The target is a putative methyltransferase from Sandaracinus amylolyticus, possibly a single domain of it, and the starting design is a 113-residue nanobody. None of these binders has been made or tested, so every structure and binding effect is a prediction.

Target sequence: MAKPRARDPEETPPFERVQALVKRIPRGRVATYGQLSRMIDGRLTPVGVGWAIRAASDAIPWQRVVGAKGRISTEREHPGLQREMLESEGVRFDDEGRVDLERHGWEPSVR

Starting design: QVQLVESGGGLVQPGRSLRLSCAASGYTLGNKVVAWYRQAPGKQRELVASILSSGSTNYADSVKGRFTISRDNGKNTVYLQMNSLKPEDTAVYYCNVNLSDYWGQGTQVTVSS

A model of the two together, with the target as the first chain:
């Protein structure tokens, strides 16, 4: 029987849990690193979430994860790529280059 | 570790064409996101074109209608066909796969008026 207030101590390692969550983000939607951190009860910081995503970038839709307030997180090393991928999914950006999280934020229906 | 080799650059006159190649060894490019970037002296690296796993392509506004990115899985190679070259296209061109931290030497394209 599930205990809604307690974590299952046999849960999937935090990196794998984050990677599974990212796979669930629909095309045209985004989640923030902080949102994903909270969804795993803070077992990784937002920075740690970033490392988990990089570790599986060949296999997950990494472009759908953005920084606080919709900031594109890959611009320093890979300028423009994340934005072009998201625009191809119908994601809109404001004049400051941020994703409109009210329009495109992921709202998972369960868990 | 991903290793990519860019080739096909050169010195050409405006209006001419070049085809750049991005070849991988020990790593299958297949369905991966591959992007071409360029960097001119004194400027930041900029995205030129990308090809997604679905085959969908995207281009910088400055090159739309002139450049075409394509993939040949039989040769494990991604190409950038560059037509109607302009002096403004002069740069070192790099390819990169799927947020790799590896950046090769690139290939120099010089368009001289």
């Amino acid at each position: 029987m599930a205990k809604p207030r307690a974590r299952d101590p046999e849960e999937t390692p935090p990196f794998e849990r984050v990677q599974a969550l990212v796979k669930r983000i629909p095309r045209g939607r985004v989640a923030t690193y902080g949102q994903l951190s909270r969804m795993i009860d803070g077992r990784l910081t937002p920075v740690g979430v970033g490392w988990a995503i990089r570790a599986a970038s060949d296999a997950i839709p990494w472009q759908r994860v953005v920084g606080a307030k919709g900031r594109i997180s890959t611009e320093r090393e890979h300028p423009g790529l994340q934005r072009e991928m998201l625009e191809s999914e119908g994601v809109r950006f404001d004049d400051e280059g941020r994703v409109d999280l009210e329009r495109h934020g992921w709202e998972p229906s369960v868990r | 570790q991903v290793q990519l080799v860019e080739s096909g650059g050169g010195l050409v006159q405006p209006g001419r064409s070049l085809r750049l190649s991005c070849a991988a060894s020990g790593y299958t490019l297949g369905n991966k996101v591959v992007a071409w970037y360029r960097q001119a002296p004194g400027k930041q690296r900029e995205l030129v074109a990308s090809i997604l796993s679905s085959g969908s392509t995207n281009y910088a506004d400055s090159v739309k209608g002139r450049f075409t990115i394509s993939r040949d899985n039989g040769k494990n190679t991604v190409y950038l066909q560059m037509n109607s070259l302009k002096p403004e296209d002069t740069a070192v061109y790099y390819c990169n796969v799927n947020l790799s931290d590896y950046w090769g030497q690139g290939t120099q394209v010089t368009v001289s008026s």

Residues are numbered sequentially along each chain, without an antibody numbering scheme. The nanobody's CDR3 loop lies against the target's Arg54, Ser57, Asp58, Trp62, Thr74 and His78. CDR1 reaches target Asp58 and, together with CDR2, covers a helix bearing target Leu81, Glu84 and Met85. Framework residues Tyr37, Leu47 and Trp103 line the target stretch from His78 to Glu84.

Every change is made in the binder, and each variant is compared with its parent, the best design so far.

## Variant 1

What does N98P do in CDR3?

Result: The modelled interface deteriorates sharply. Binder Asn98 hydrogen-bonds to target Trp62 and the backbone of target Ser57, and touches target Asp58. With proline, no reliable binding arrangement emerges. Its ring removes a backbone NH and restricts the chain, which may distort the loop.

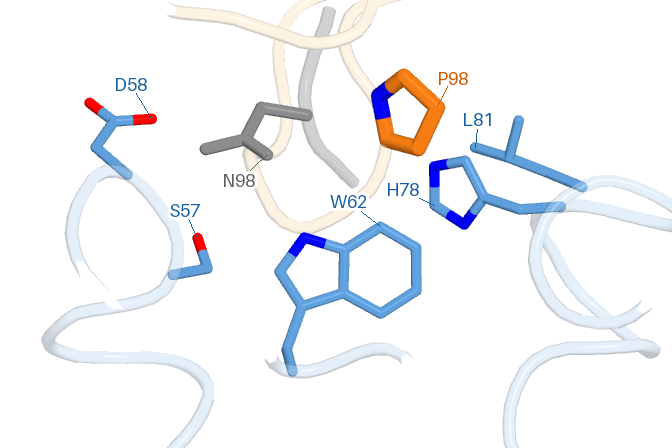
N98P is overlaid on the parent's pose near target Ser57, Asp58 and Trp62, with the old side chain gray, the new one orange and target residues blue. Only one of the repeated predictions is pictured each time, with dashes for its possible hydrogen bonds; the text follows the consensus of the predictions, so the two can differ.

## Variant 2

How does L99F, also in CDR3, fare?

Result: The predicted effect is strongly negative. Binder Leu99 nestles among target Trp62, Thr74 and His78, whereas the variant cannot be placed with confidence. Phenylalanine is also hydrophobic, but its broad, rigid ring may fit this space poorly.

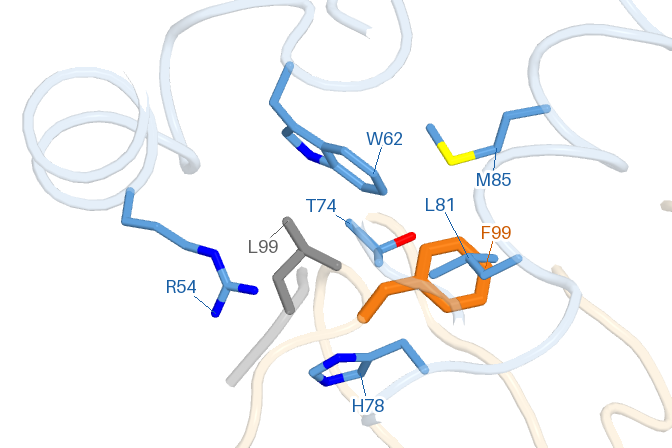
L99F is superimposed on the parent's pose beside target Trp62, Thr74 and His78.

## Variant 3

What follows when K32N in CDR1 accompanies L99N?

Result: The modelled interface deteriorates greatly. The binding position becomes uncertain. Binder Lys32 can no longer offer a positive charge beside target Asp58, and a polar amide replaces the leucine against target Trp62. Either loss could be responsible.

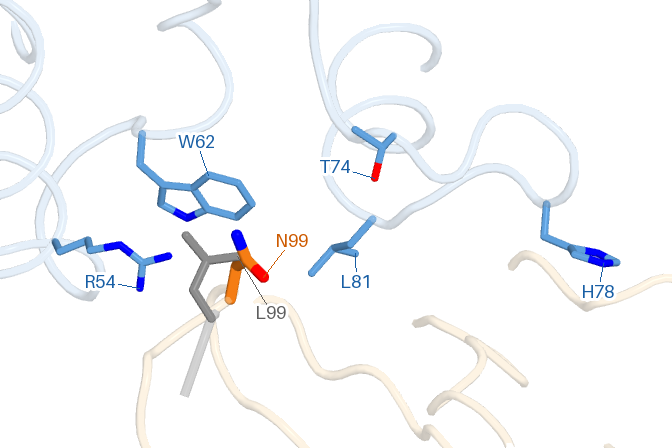
L99N is shown with target Trp62, Thr74 and His78.

## Variant 4

What happens with N98D in CDR3?

Result: A large negative effect is predicted. No dependable pose remains. Aspartate keeps asparagine's shape but cannot donate a side-chain hydrogen bond to the target's Ser57 backbone. It would also bring negative charge close to target Asp58, a plausible source of repulsion.

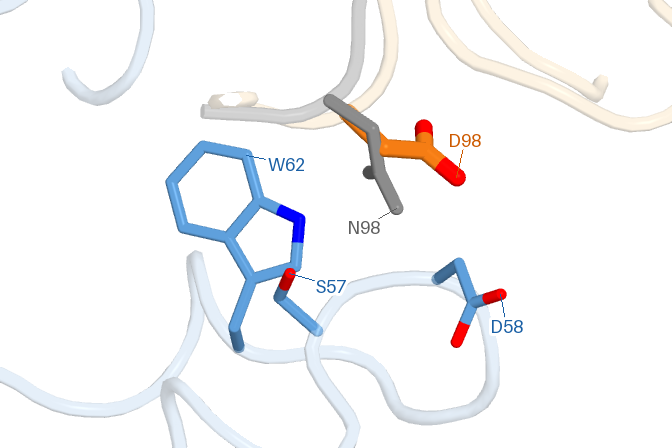
N98D appears near target Ser57, Asp58 and Trp62.

## Variant 5

How do L52P in CDR2 and L99S perform together?

Result: The modelled interface deteriorates severely. In the parent, Leu52 rests against target Met85 and Leu99 against target Trp62, Thr74 and His78; the variant has no trustworthy placement. Proline could disturb CDR2, and small, polar serine could leave a gap, but their effects cannot be separated.

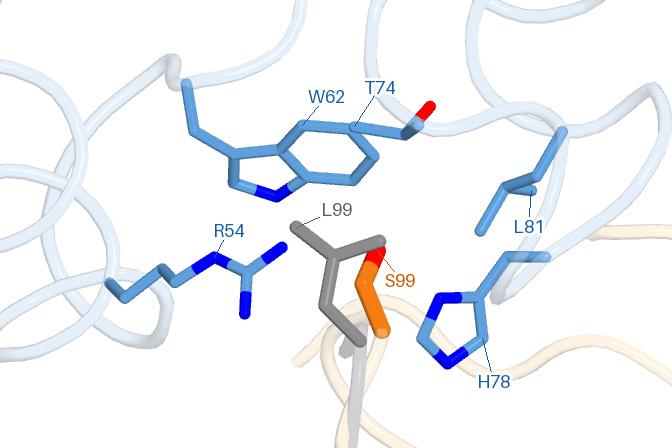
L99S is drawn among target Trp62, Thr74 and His78.

## Variant 6

What comes of A35V in CDR1 with S100K in CDR3?

Result: The predicted effect is negative. Binder Val35 meets target Leu81 more fully than alanine does. Lys100 forms a salt bridge with target Asp58, replacing Ser100's backbone hydrogen bond to target His78.

Elsewhere, binder Arg45 gains a hydrogen bond to the target's Glu77 backbone and Leu99 reaches target Ser57. However, binder Val33 loses target Leu81, and Asp101 loses its salt bridge with target Arg54. The new contacts apparently fail to repay those displaced.

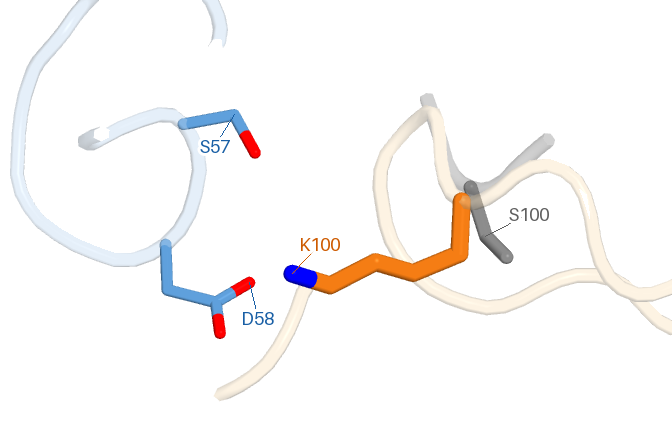
S100K is shown beside target Ser57 and Asp58.

## Variant 7

What is the effect of V33I in CDR1?

Result: The modelled interface deteriorates drastically. Binder Val33 sits against target Leu81 and Met85. Isoleucine adds just one carbon, yet no convincing pose is found, suggesting that this hydrophobic contact has little spare room.

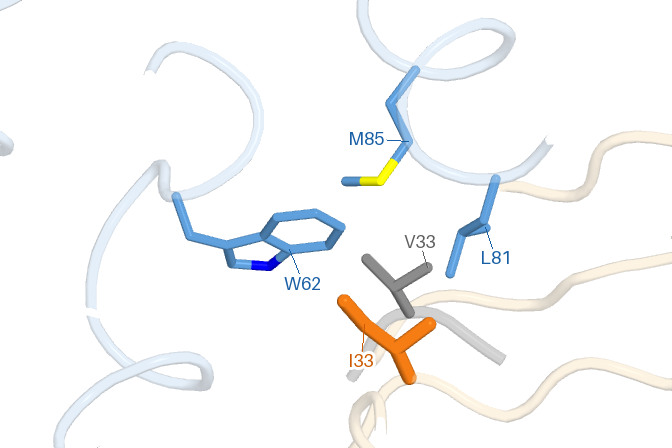
V33I appears with target Trp62, Leu81 and Met85.

## Variant 8

How does K32Y in CDR1 compare with the parent?

Result: Its predicted effect is heavily negative. The parent's Lys32 lies against target Asp58, while the variant's position is unresolved. A flexible, positive side chain probably suits that acidic neighbour better than a bulky, neutral ring.

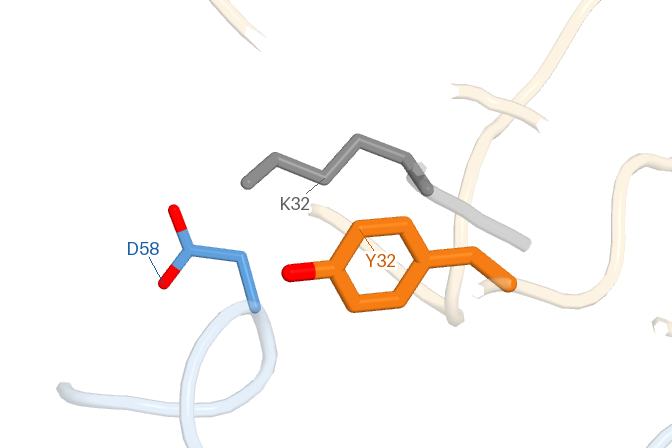
K32Y is drawn next to target Asp58.

## Variant 9

What do N58K in CDR2 and L99V do as a pair?

Result: The modelled interface deteriorates. Binder Lys58 touches target Glu84 as asparagine does, without forming a salt bridge. Binder Val99 keeps target Trp62 and His78 and adds a backbone hydrogen bond to the latter, but loses target Thr74. Binder Ala35 gains contact with target Leu81. Valine may be too short, although the lysine could also contribute.

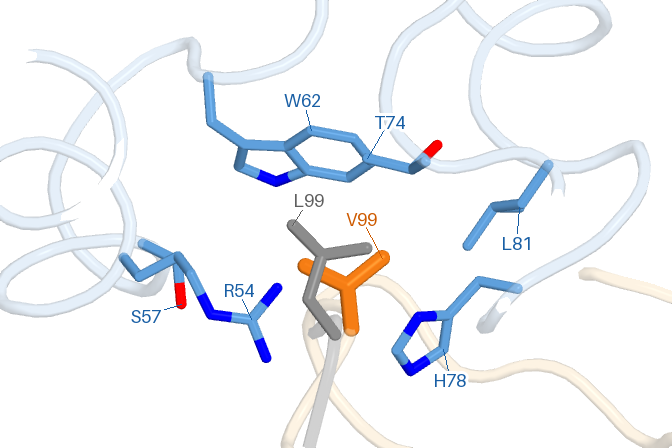
L99V is shown among target Trp62, Thr74 and His78.

## Variant 10

What happens when CDR2 takes both L52E and N58L?

Result: The prediction is a large negative effect. In the parent, Leu52 contacts target Met85 and Asn58 contacts target Glu84; the pair of changes leaves no credible pose. Glutamate may be unwelcome against methionine and near an acidic residue, though this variant alone cannot establish that.

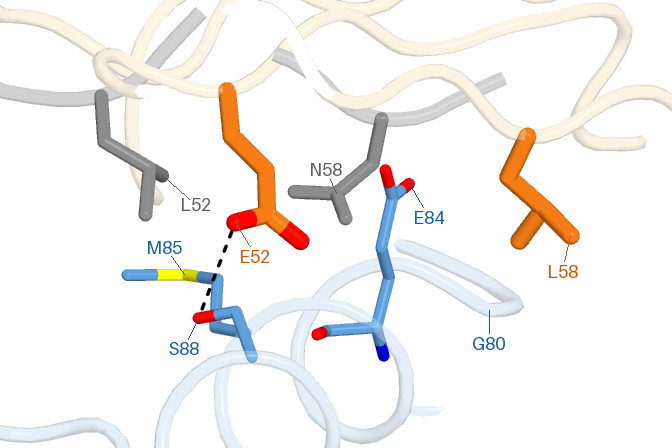
L52E and N58L appear by target Glu84, Met85 and Ser88.

## Variant 11

What does N58L do alone?

Result: The modelled interface improves. Where binder Asn58 touches only target Glu84, leucine also reaches target Met85 and Ser88. It probably covers more of the helix's nonpolar surface, including the carbon portion of the glutamate side chain. This also points to L52E as the difficulty in variant 10. N58L is carried forward in the new parent.

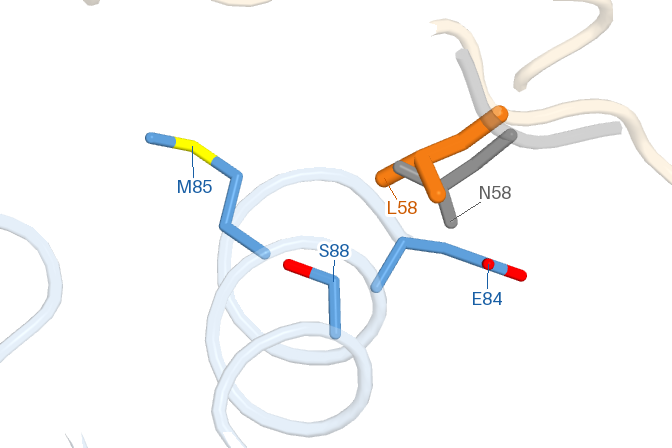
N58L is drawn against target Glu84, Met85 and Ser88.

## Variant 12

How do the neighbouring CDR3 changes N98G and L99I fare?

Result: The predicted effect is positive. In this parent, Asn98 simply touches target Asp58; glycine gives that up and only grazes target Trp62, His78 and Leu81. Binder Ile99 keeps leucine's three partners, adds target Ser57 and makes a backbone hydrogen bond to target Arg54. Binder Tyr27 regains its starting hydrogen bond to target Asp58.

Glycine's flexibility may let isoleucine settle in, but neither change is tried alone. Both join N58L in the parent.

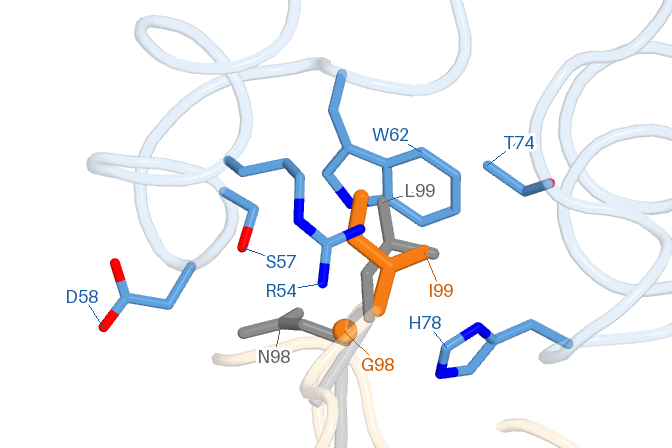
N98G and L99I are shown with target Arg54, Ser57, Asp58, Trp62, Thr74 and His78.

## Variant 13

What follows from S100N in CDR3?

Result: The modelled interface is essentially unchanged. Both residues hydrogen-bond to target His78 through the binder's backbone, which may explain why exchanging these small polar side chains matters little. The parent keeps Ser100.

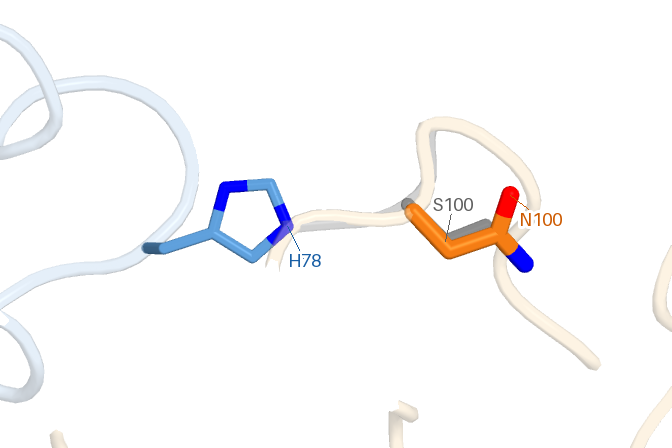
S100N appears beside target His78.

## Variant 14

What do V33I and S100N do together in this parent?

Result: The predicted effect is sharply negative. With no secure pose, neither binder position 33's contacts with target Leu81 and Met85 nor position 100's bond to target His78 can be confirmed. Since S100N alone is neutral, crowding by isoleucine is the likely cause, consistent with variant 7.

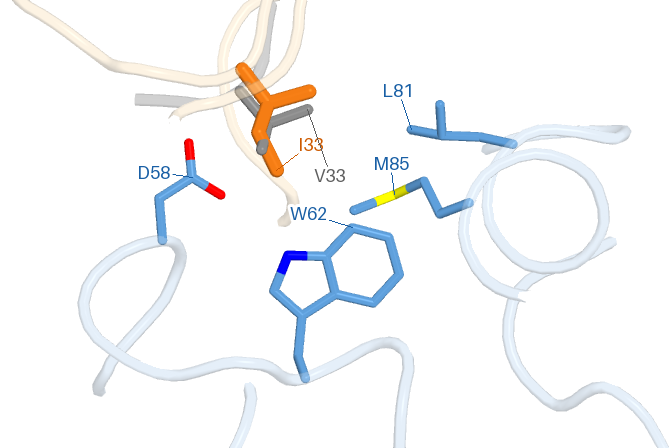
V33I is drawn near target Trp62, Leu81 and Met85.

## Variant 15

How does L52R in CDR2 fare with I99Q in CDR3?

Result: The modelled interface deteriorates greatly. Arginine puts a charge where leucine meets target Met85, and glutamine puts an amide where isoleucine meets target Trp62 and its neighbours. The placement becomes unreliable, perhaps because both sites prefer nonpolar side chains, though either change might suffice.

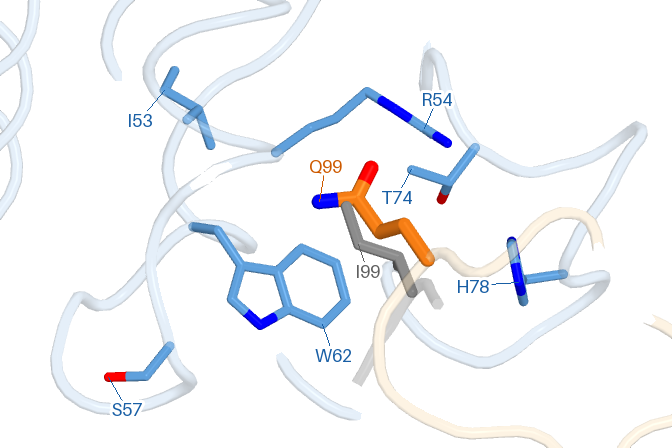
I99Q is shown among target Arg54, Ser57, Trp62, Thr74 and His78.

## Variant 16

What happens with V33S in CDR1 and the CDR2 reversion L58N?

Result: A strongly negative effect is predicted. Binder Ser33 loses target Leu81 and only brushes Met85. Binder Asn58 touches and hydrogen-bonds to target Glu84, but lacks leucine's contact with target Ser88. One added hydrogen bond seems insufficient to offset reduced packing at two positions.

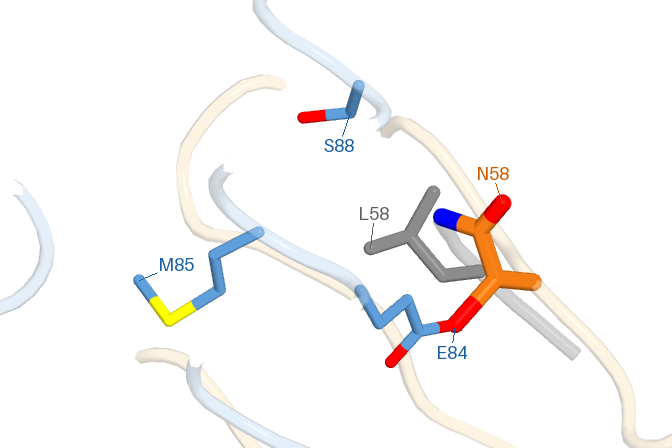
L58N appears with target Glu84, Met85 and Ser88.

## Variant 17

What comes of V33T in CDR1 with S100D in CDR3?

Result: The modelled interface deteriorates severely. No clear binding arrangement is found. Threonine resembles valine in shape but would bring a hydroxyl to target Leu81 and Met85. Aspartate adds negative charge beside binder Asp101, at the position that bonds to target His78. Either could be costly.

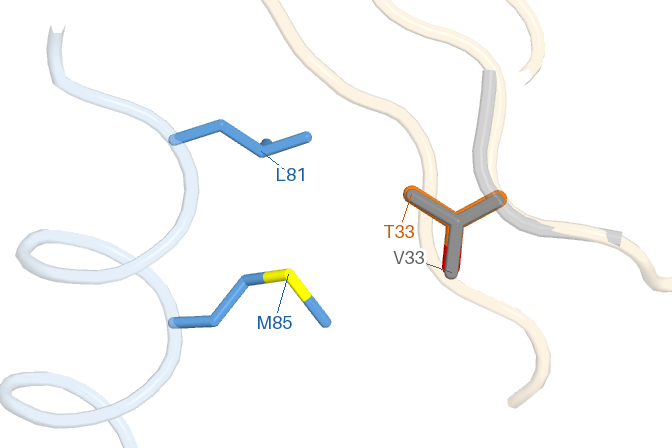
V33T is overlaid on the parent's pose by target Leu81 and Met85.

## Variant 18

What does N96R do at the base of CDR3?

Result: The predicted effect is large and negative. Binder Asn96 hydrogen-bonds to target His78, but the arginine variant cannot be positioned reliably. Its long, charged side chain may not fit where binder Tyr37 and Trp103 already surround that histidine.

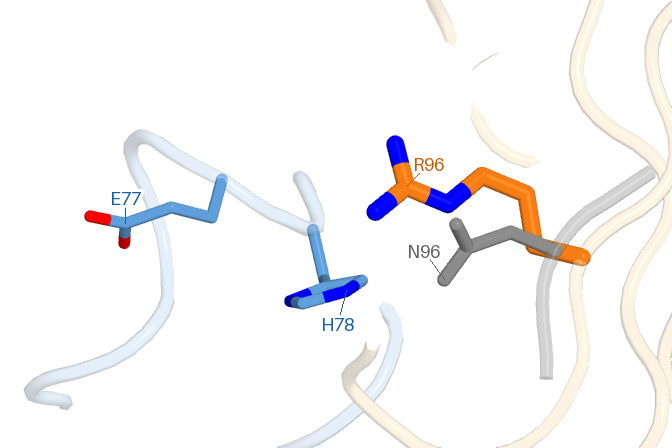
N96R is drawn near target Glu77 and His78.

## Variant 19

How does I99F in CDR3 compare with the parent?

Result: The modelled interface deteriorates substantially. Binder Phe99 touches target Arg54, Trp62, Thr74 and His78, but loses isoleucine's backbone hydrogen bond to Arg54 and its contact with target Ser57. Binder Leu52 also loses target Met85, suggesting that the bulky ring shifts the nanobody.

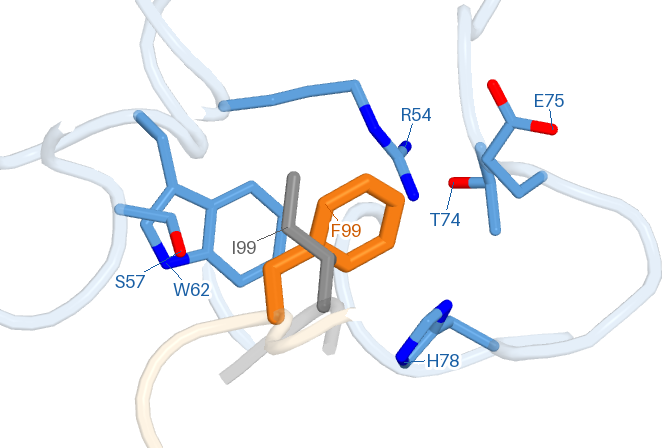
I99F is shown among target Arg54, Ser57, Trp62, Thr74 and His78.

## The final design

The best design is variant 12, carrying N58L, N98G and L99I. Its modelled interface improves greatly on the start, although confidence in that interface is moderate.

Final sequence: QVQLVESGGGLVQPGRSLRLSCAASGYTLGNKVVAWYRQAPGKQRELVASILSSGSTLYADSVKGRFTISRDNGKNTVYLQMNSLKPEDTAVYYCNVGISDYWGQGTQVTVSS

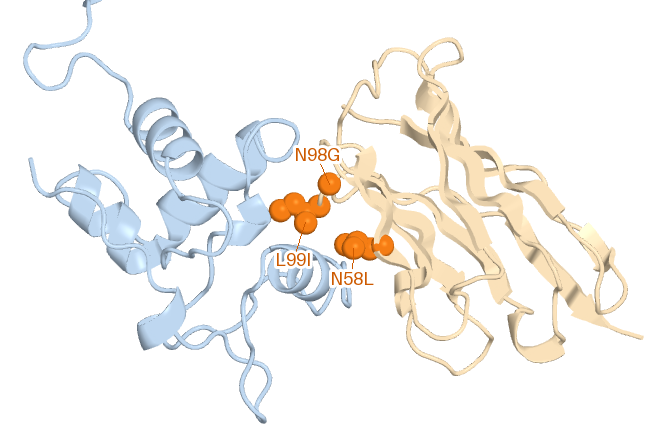
The whole final complex shows the target in pale blue and the binder in pale orange, with side chains that differ from the start as orange spheres.

## What this target wants

The predictions favor closely fitted aliphatic side chains at two sites. Against the target's Leu81-to-Ser88 helix, they favor binder Val33, Leu52 and Leu58. Among target Trp62, Thr74 and His78, they favor a medium-sized branched residue at binder position 99, best of all isoleucine paired with Gly98.

Polar contacts frame these sites: binder Tyr27 and Lys32 meet target Asp58, Asp101 pairs with target Arg54, and Asn96 and the backbone at 100 bond to target His78. Serine and asparagine serve about equally at 100. The framework's Tyr37, Arg45, Leu47 and Trp103 complete the modelled interface, though no variant changes them.

The predictions disfavor extra bulk at binder positions 33, 96 and 99, tyrosine at 32, and proline or aspartate at 98. Polar or charged replacements at 33, 52 and 99 also look unfavorable, although that evidence comes from paired changes. A new salt bridge or hydrogen bond is not enough to improve the prediction when established contacts are lost with it.